A tryptophan on one helix is the landmark of this site on the target, a DNA topoisomerase (ATP-hydrolyzing) from Streptomycetaceae. An 82-residue minibinder covers it while pairing its own third strand with a target strand. All structures and binding effects here are model predictions, and experiments might show something different.

Target sequence: MIRSRLARWCGSAEKRIRGFANSMATPYGGTHEVGLREGVAAALDAYARRRGLLSAEGPDLDADRIAEGLTAVVSVKLERPEFVGATRGELGNAPVRACVAEAVREHLGTWSEENPEQAAAVVGRILRAEALD

Starting binder: SKEYESIESFEVDASEEAIDELLEEIEKEAKKDDNIFEKLPEKVEEVLKKKGVKNFVIFIKSKSTLPSGEEVERHIFLIYKQ

In silico complex, binder last:
Amino acid sequence: MIRSRLARWCGSAEKRIRGFANSMATPYGGTHEVGLREGVAAALDAYARRRGLLSAEGPDLDADRIAEGLTAVVSVKLERPEFVGATRGELGNAPVRACVAEAVREHLGTWSEENPEQAAAVVGRILRAEALD
Amino acid sequence: SKEYESIESFEVDASEEAIDELLEEIEKEAKKDDNIFEKLPEKVEEVLKKKGVKNFVIFIKSKSTLPSGEEVERHIFLIYKQ
Repeated sequence: MIRSRLARWCGSAEKRIRGFANSMATPYGGTHEVGLREGVAAALDAYARRRGLLSAEGPDLDADRIAEGLTAVVSVKLERPEFVGATRGELGNAPVRACVAEAVREHLGTWSEENPEQAAAVVGRILRAEALD
Repeated sequence: SKEYESIESFEVDASEEAIDELLEEIEKEAKKDDNIFEKLPEKVEEVLKKKGVKNFVIFIKSKSTLPSGEEVERHIFLIYKQ
């Protein structure tokens, strides 16, 4: 238990997705980072189903496997940032979640259609990782 | 009300160490320069010259209006292993 929590704190997951609000780092994440993860998953799932890489009725791509190959920065500028808890390290603006998710889904979706070989390579890596589970 | 400026993408051959250095540099620069996110494509290329696994780098810059009427500007980059 203790090693698992220390590995999680020392692991690179938190370091691989970096969020910012008005140029201030959000080390505990927030709605912008949740939106990013959701948008990436939605775009890759939609692409994979459209290309027949996933069954239309089967499960979505595994969120953990999507995250394993992903490094990201998400920076939002907004007039009235709201933070969760006493640390102020977590962005809490609820509408930002959908705002970021929609932007990522739309633009990554467009990129995938315009770059089919590259998009298939990304999805293929995720599917290979899931097969080894 | 949505203004979409660009999606840019390229391949880069960068190690995980180079990517870690990039993320640390971005955090460091963000403390000093409110405009670092406008310069992300150049900064990413500058830092990611080291050998490693192939990665796809994708930049998204967009702006939208929240239900409250508040404007939100977003700069996002994604690096994905092939």

Each round makes one mutation in the working design, the best binder so far.

Round 1. Binder Ile79, on the third strand, shares a backbone hydrogen bond with target Thr71 and packs against it. Does binding survive Ile79Tyr intact?

Result: No, it is predicted to weaken, and Ile79 stays. Tyrosine keeps both contacts, but neighbouring binder Leu78 loses target Val40, Leu70 and Leu108. Making room for the ring may unseat this stretch of strand.

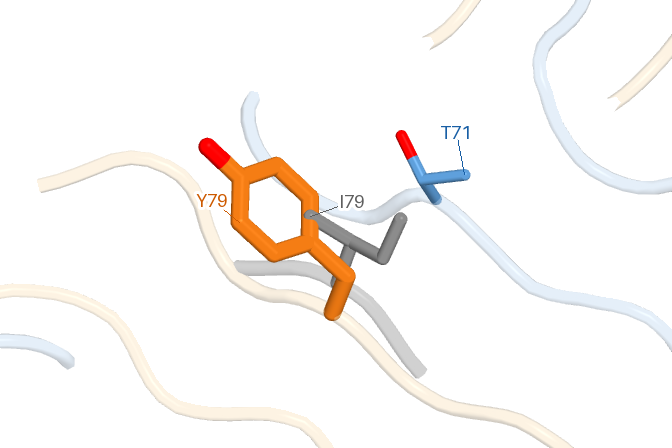
Ile79Tyr beside target Thr71, with the old side chain gray, the new one orange and the target blue. Throughout, dashed lines are the polar contacts of just the one model drawn; only those that persist from model to model count as bonds in the text.

Round 2. Binder Glu24, on the first helix, only grazes target Arg18. What does Glu24Asp do to the interaction?

Result: Nothing notable; the predicted interaction holds. Aspartate forms a salt bridge with Arg18, which perhaps adds little because binder Glu27 already pairs with that arginine. Glu24 stays.

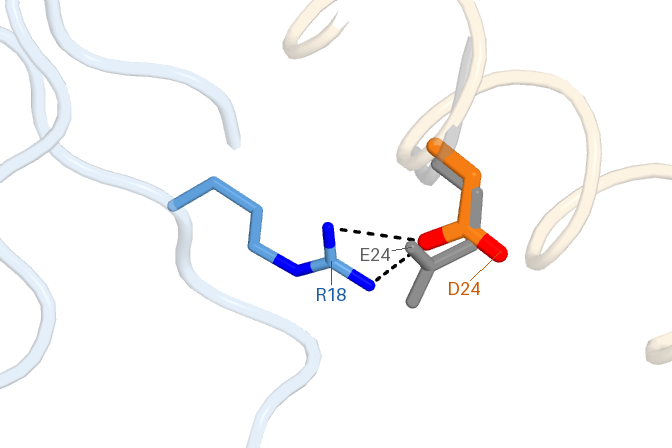
Glu24Asp beside target Arg18.

Round 3. Binder Leu66, on the second strand, rests against target Pro95 and Cys99. Is the binder worse after Leu66Tyr than the working design?

Result: Yes, it is predicted to bind worse. Tyrosine keeps Pro95 but loses Cys99, suggesting that a long, flat ring fits this patch less well than leucine does. Leu66 stays.

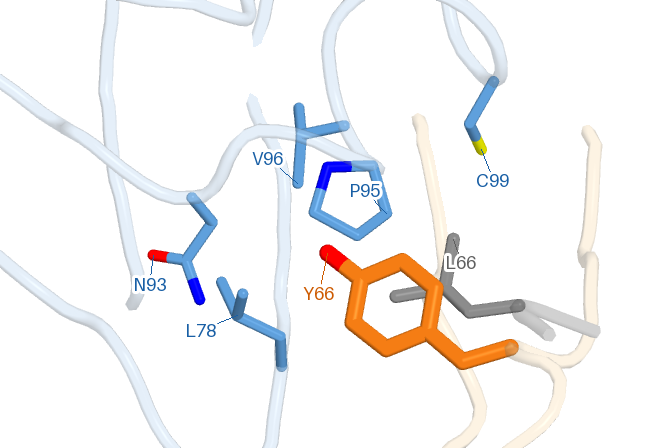
Leu66Tyr with target Pro95, Cys99 and nearby residues.

Round 4. Binder Tyr80, on the third strand, lies against target Val40, Gly69, Leu70 and Val122. Does binding survive Tyr80Leu intact?

Result: Yes, and predicted binding improves. Leucine keeps only Val122 of those partners, and binder Leu78 loses target Leu70. However, binder Ile19 gains packing with target Arg16, and binder Lys81 with target Gly69. A smaller side chain in this nonpolar spot may let the binder settle better. Tyr80Leu joins the working design.

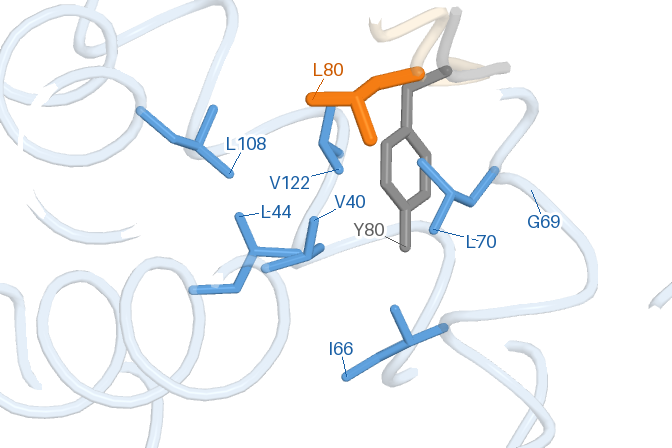
Tyr80Leu among target residues including Val40, Gly69, Leu70 and Val122.

Round 5. Binder Ile26, on the first helix, leans on target Phe20. What does Ile26Met do to the interaction?

Result: It loosens the modelled interaction. Methionine keeps Phe20 and reaches target Val73, as does binder Leu40, so the contacts do not explain the decline. Holding a more flexible side chain still may carry a cost. Ile26 stays.

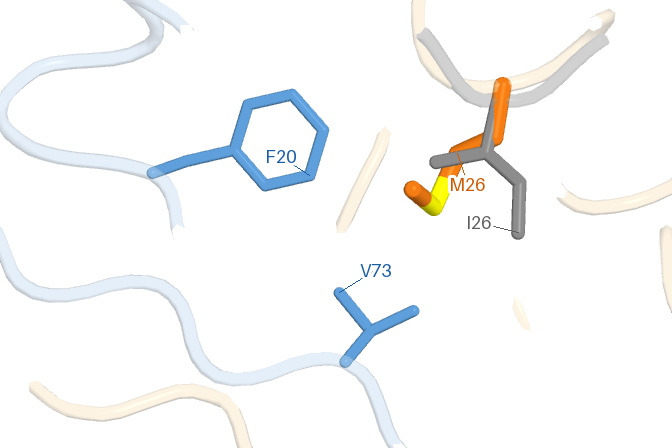
Ile26Met with target Phe20 and Val73.

Round 6. Binder Ile19, also on the first helix, packs against target Arg16 and Thr71. Does Ile19Glu make a worse binder than the working design?

Result: Yes, it is predicted to bind far worse. Glutamate touches both residues, adding a salt bridge to Arg16 and a hydrogen bond to Thr71, while binder Glu16 loses its own bridge to Arg16. One bridge thus replaces another, and the new bonds probably cannot repay the cost of stripping water from a charge in a packed position. Ile19 stays.

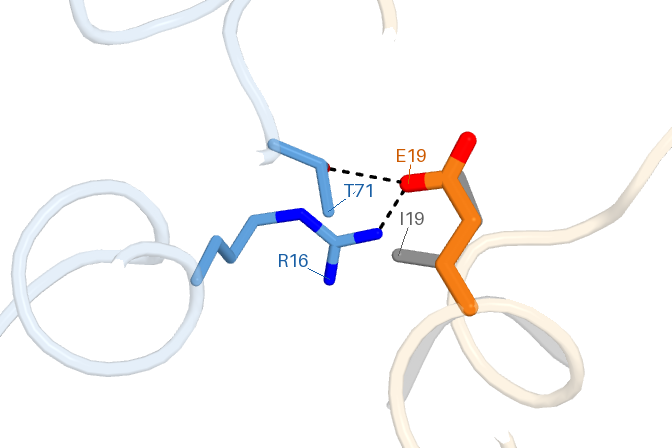
Ile19Glu with target Arg16 and Thr71.

Round 7. Binder Leu40, on the second helix, makes only glancing contact with target Val73. Does binding survive Leu40Arg intact?

Result: No, computed binding weakens. Arginine finds no lasting partner on the target. Binder Phe37 loses target Phe20, and binder Asp34 loses its backbone hydrogen bond to target Lys77, although binder Ile26 gains Val73. The leucine may help position its neighbours, and it stays.

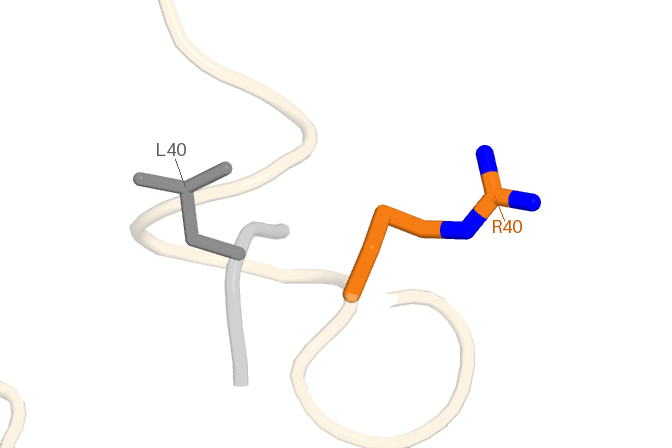
Leu40Arg, with the old binder overlaid on the new pose and no target residue near enough to draw.

Round 8. Binder Arg74, on the third strand, lies along target Cys99, Val100 and Ala103 and hydrogen-bonds to the Cys99 backbone. What does Arg74Gln do to the interaction?

Result: Little; binding is expected to hold. Glutamine still packs against Cys99 and Val100 but gives up Ala103 and the hydrogen bond, so those contacts appear dispensable. The working design keeps Arg74.

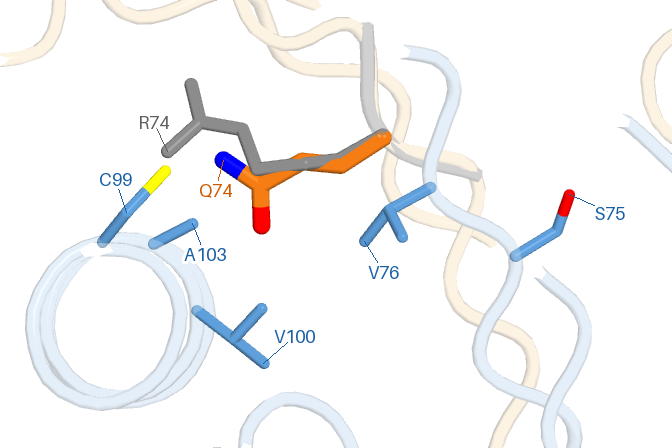
Arg74Gln near target Cys99, Val100 and Ala103.

Round 9. Binder Lys81 ends the third strand, meeting target Gly69 and Arg125 through both packing and backbone hydrogen bonds. Is the binder worse after Lys81Phe?

Result: Yes, its predicted binding is worse. The hydrogen bonds and Gly69 packing persist, but packing against Arg125 goes, and binder Leu78 loses target Leu108. A rigid ring may follow this surface less well than lysine's flexible chain. Lys81 stays.

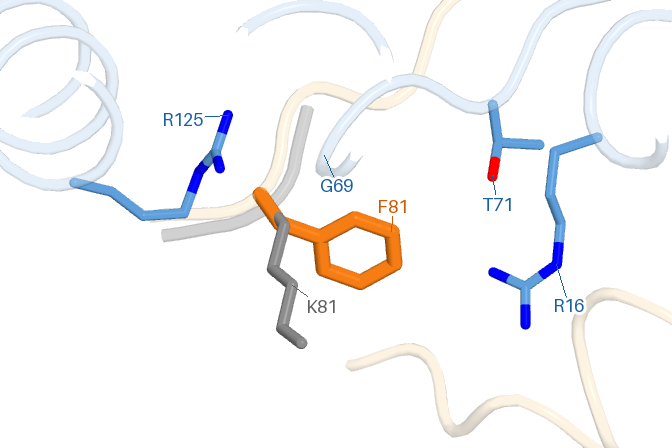
Lys81Phe with target Arg16, Gly69, Thr71 and Arg125.

Round 10. In the working design, Ser9 on the binder's first strand just brushes target Trp111, the landmark tryptophan. Does binding survive Ser9Ala intact?

Result: Yes, it is predicted to remain intact. Alanine touches the ring just as lightly, which suggests that the serine hydroxyl contributes little here. Ser9 stays.

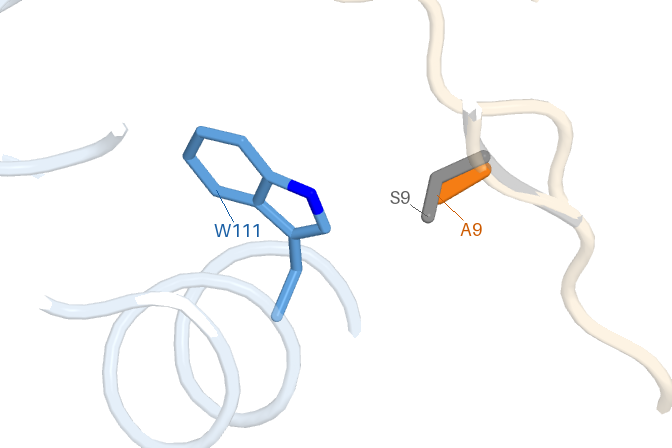
Ser9Ala beside target Trp111.

Round 11. Binder Leu66 still sits against target Pro95 and Cys99. What does Leu66Val do to the interaction?

Result: It is predicted to loosen it. Valine keeps both partners, but elsewhere binder Glu5 loses a hydrogen bond to target His107, while binder Tyr4 gains contact with that histidine. The shorter side chain may shift how the binder sits. Leucine seems to fit better than either valine or tyrosine, and it stays.

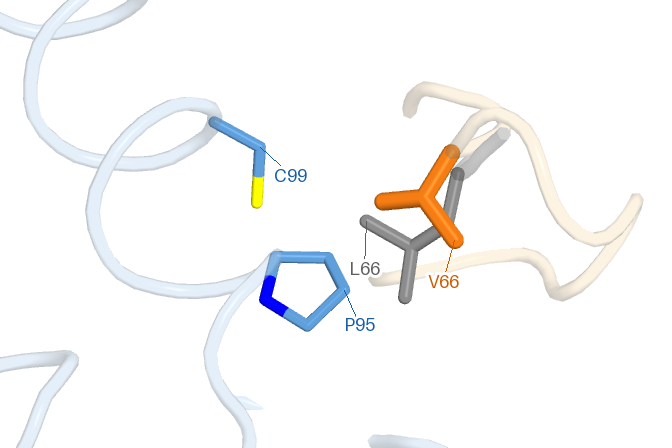
Leu66Val with target Pro95 and Cys99.

Round 12. Binder Glu5, in a loop, packs against and hydrogen-bonds to target His107, close to the like charge of target Glu106. Does Glu5Met leave the binder worse than the working design?

Result: Yes, modelled binding is worse. Methionine removes the repulsion and still touches His107, but the hydrogen bond is gone, and binder Ile19 loses target Arg16. The polar bond may be worth more than the relief from repulsion. The mutation is dropped.

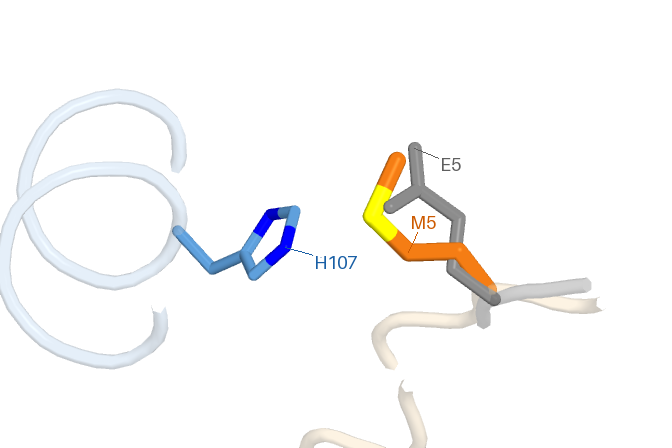
Glu5Met beside target His107.

Round 13. Binder His75, midway along the third strand, pairs backbone to backbone with target Ser75. Does binding survive His75Lys intact?

Result: Yes, computed binding is about the same. Lysine keeps the pairing, which uses no side-chain atoms and probably explains the tolerance. A few contacts shift elsewhere with no evident net effect. His75 stays.

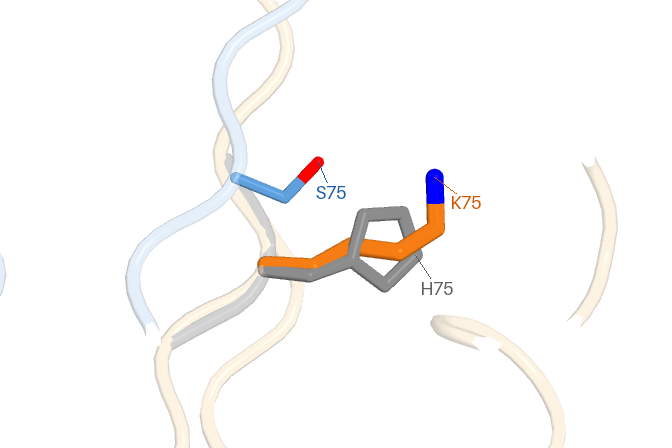
His75Lys beside target Ser75.

Round 14. Binder Glu70, early in the third strand, hydrogen-bonds to the backbone of target Glu79 and Arg80 and rests against Glu79. What does Glu70Trp do to the interaction?

Result: It loosens the predicted interaction. Tryptophan lies against both loop residues but bonds to neither, and binder Ile19 loses target Arg16. Bulk is apparently a poor substitute for a carboxylate that can accept hydrogen bonds from this loop. Glu70 stays.

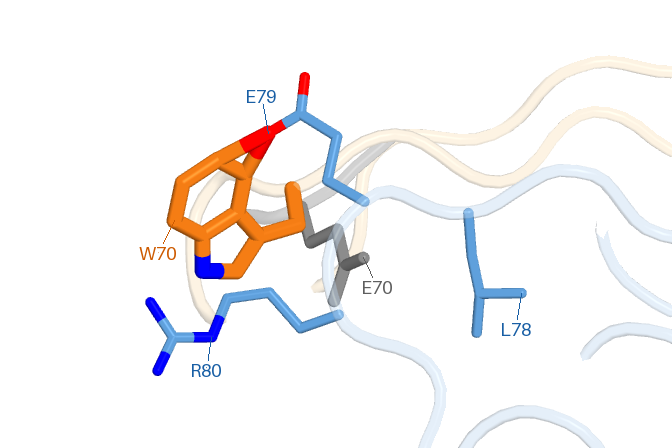
Glu70Trp with target Leu78, Glu79 and Arg80.

Round 15. Binder Ile58, on the second strand, presses against target Trp111. Is the binder worse after Ile58Trp?

Result: Yes, it is expected to bind far worse. The new ring touches target Leu108 as well as Trp111, but contacts rearrange widely. Binder Glu5 loses its hydrogen bond to target His107 and binder Arg74 loses target Ala103, while binder Tyr4 and Ile26 gain contacts. Tryptophan is probably too large here and pushes the binder out of position. Ile58 stays.

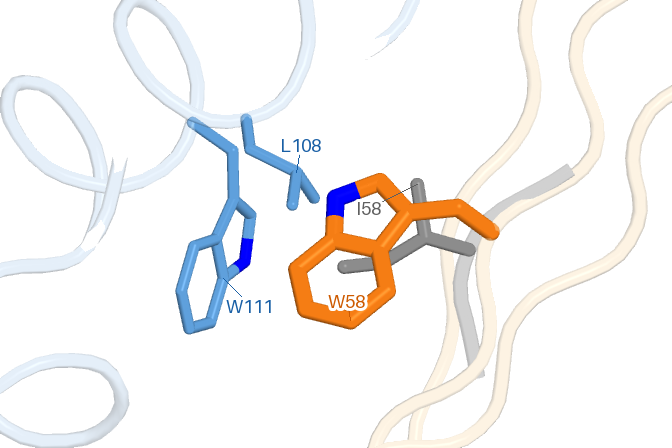
Ile58Trp with target Leu108 and Trp111.

Round 16. Binder Glu5 still touches and hydrogen-bonds to target His107, near the negative charge of target Glu106. Does binding survive Glu5Asp intact?

Result: Yes, and it is predicted to improve. Aspartate keeps both His107 contacts and no longer sits close to Glu106, though binder Val72 loses target Val76. The shorter acid seems to ease repulsion while saving the hydrogen bond that methionine gave up. Glu5Asp joins the working design.

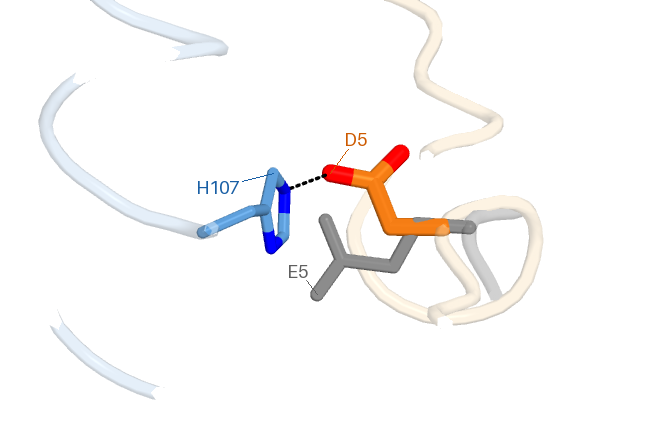
Glu5Asp beside target His107.

Round 17. Binder Asp34, in the loop between the helices, makes a backbone hydrogen bond to target Lys77. What does Asp34Lys do to the interaction?

Result: Nothing notable; modelled binding holds. That bond is lost, and the new lysine rests against target Ser23 instead. The exchange may be roughly even, despite the reversed charge. Asp34 stays.

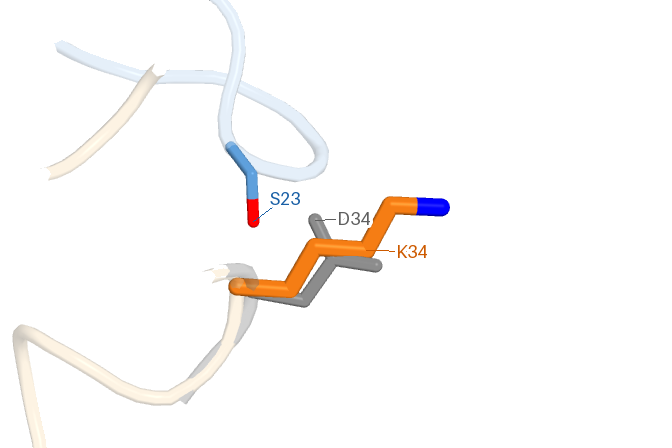
Asp34Lys beside target Ser23.

Round 18. Binder Phe77, on the third strand, pairs with the backbone of target Val73 and packs against that residue. Does Phe77Leu make a worse binder than the working design?

Result: No, it is predicted to bind better. Leucine keeps both contacts, and binder Phe37, Leu40 and Leu80 gain target Ser23, Val73 and Leu70, respectively, although binder Glu27 loses its packing against target Arg18. The smaller side chain may let the second helix draw closer to the target. Phe77Leu joins the working design.

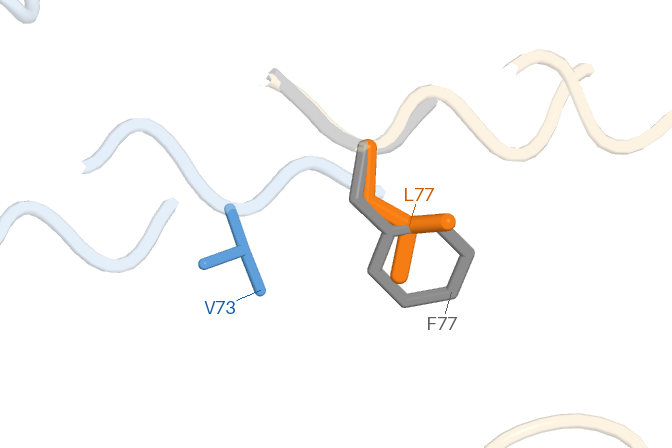
Phe77Leu beside target Val73.

The best design overall carries Glu5Asp, Phe77Leu and Tyr80Leu. It is predicted to bind far better than the starting binder, and its interface is modelled with confidence.

Final binder: SKEYDSIESFEVDASEEAIDELLEEIEKEAKKDDNIFEKLPEKVEEVLKKKGVKNFVIFIKSKSTLPSGEEVERHILLILKQ

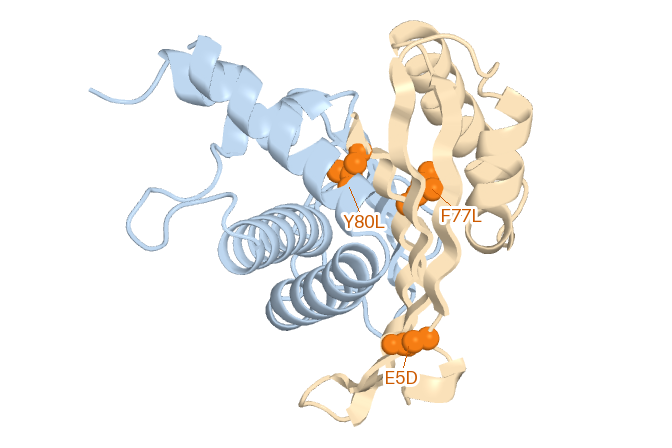
The final complex, with the target pale blue, the binder pale orange and the side chains from Glu5Asp, Phe77Leu and Tyr80Leu as orange spheres.

For this target, the predictions favor a binder strand whose positions 73, 75, 77, 79 and 81 pair with the backbone of target Lys77, Ser75, Val73, Thr71 and Gly69. Around that pairing they favor medium-sized aliphatic side chains on the binder: leucine at 66, 77 and 80, and isoleucine at 79 and at 58, which faces target Trp111. An aromatic ring fares worse at each of these positions, as does the smaller valine at 66. On the binder's helices, Ile19, Ile26 and Leu40 suit the patch formed by target Thr71, Phe20 and Val73.

Among polar side chains, the predictions favor binder Asp5, a short acid that reaches target His107 while keeping clear of Glu106. They also favor binder Glu70 against the backbone of the target loop, and flexible Lys81 beside target Arg125. Binder positions 9, 24, 34, 74 and 75 each tolerate the one alternative tried. The main things to avoid are a negative charge at binder position 19 and a bulky ring at 58, followed by arginine at 40, methionine at 26, and hydrophobic replacements at 5, 70 and 81.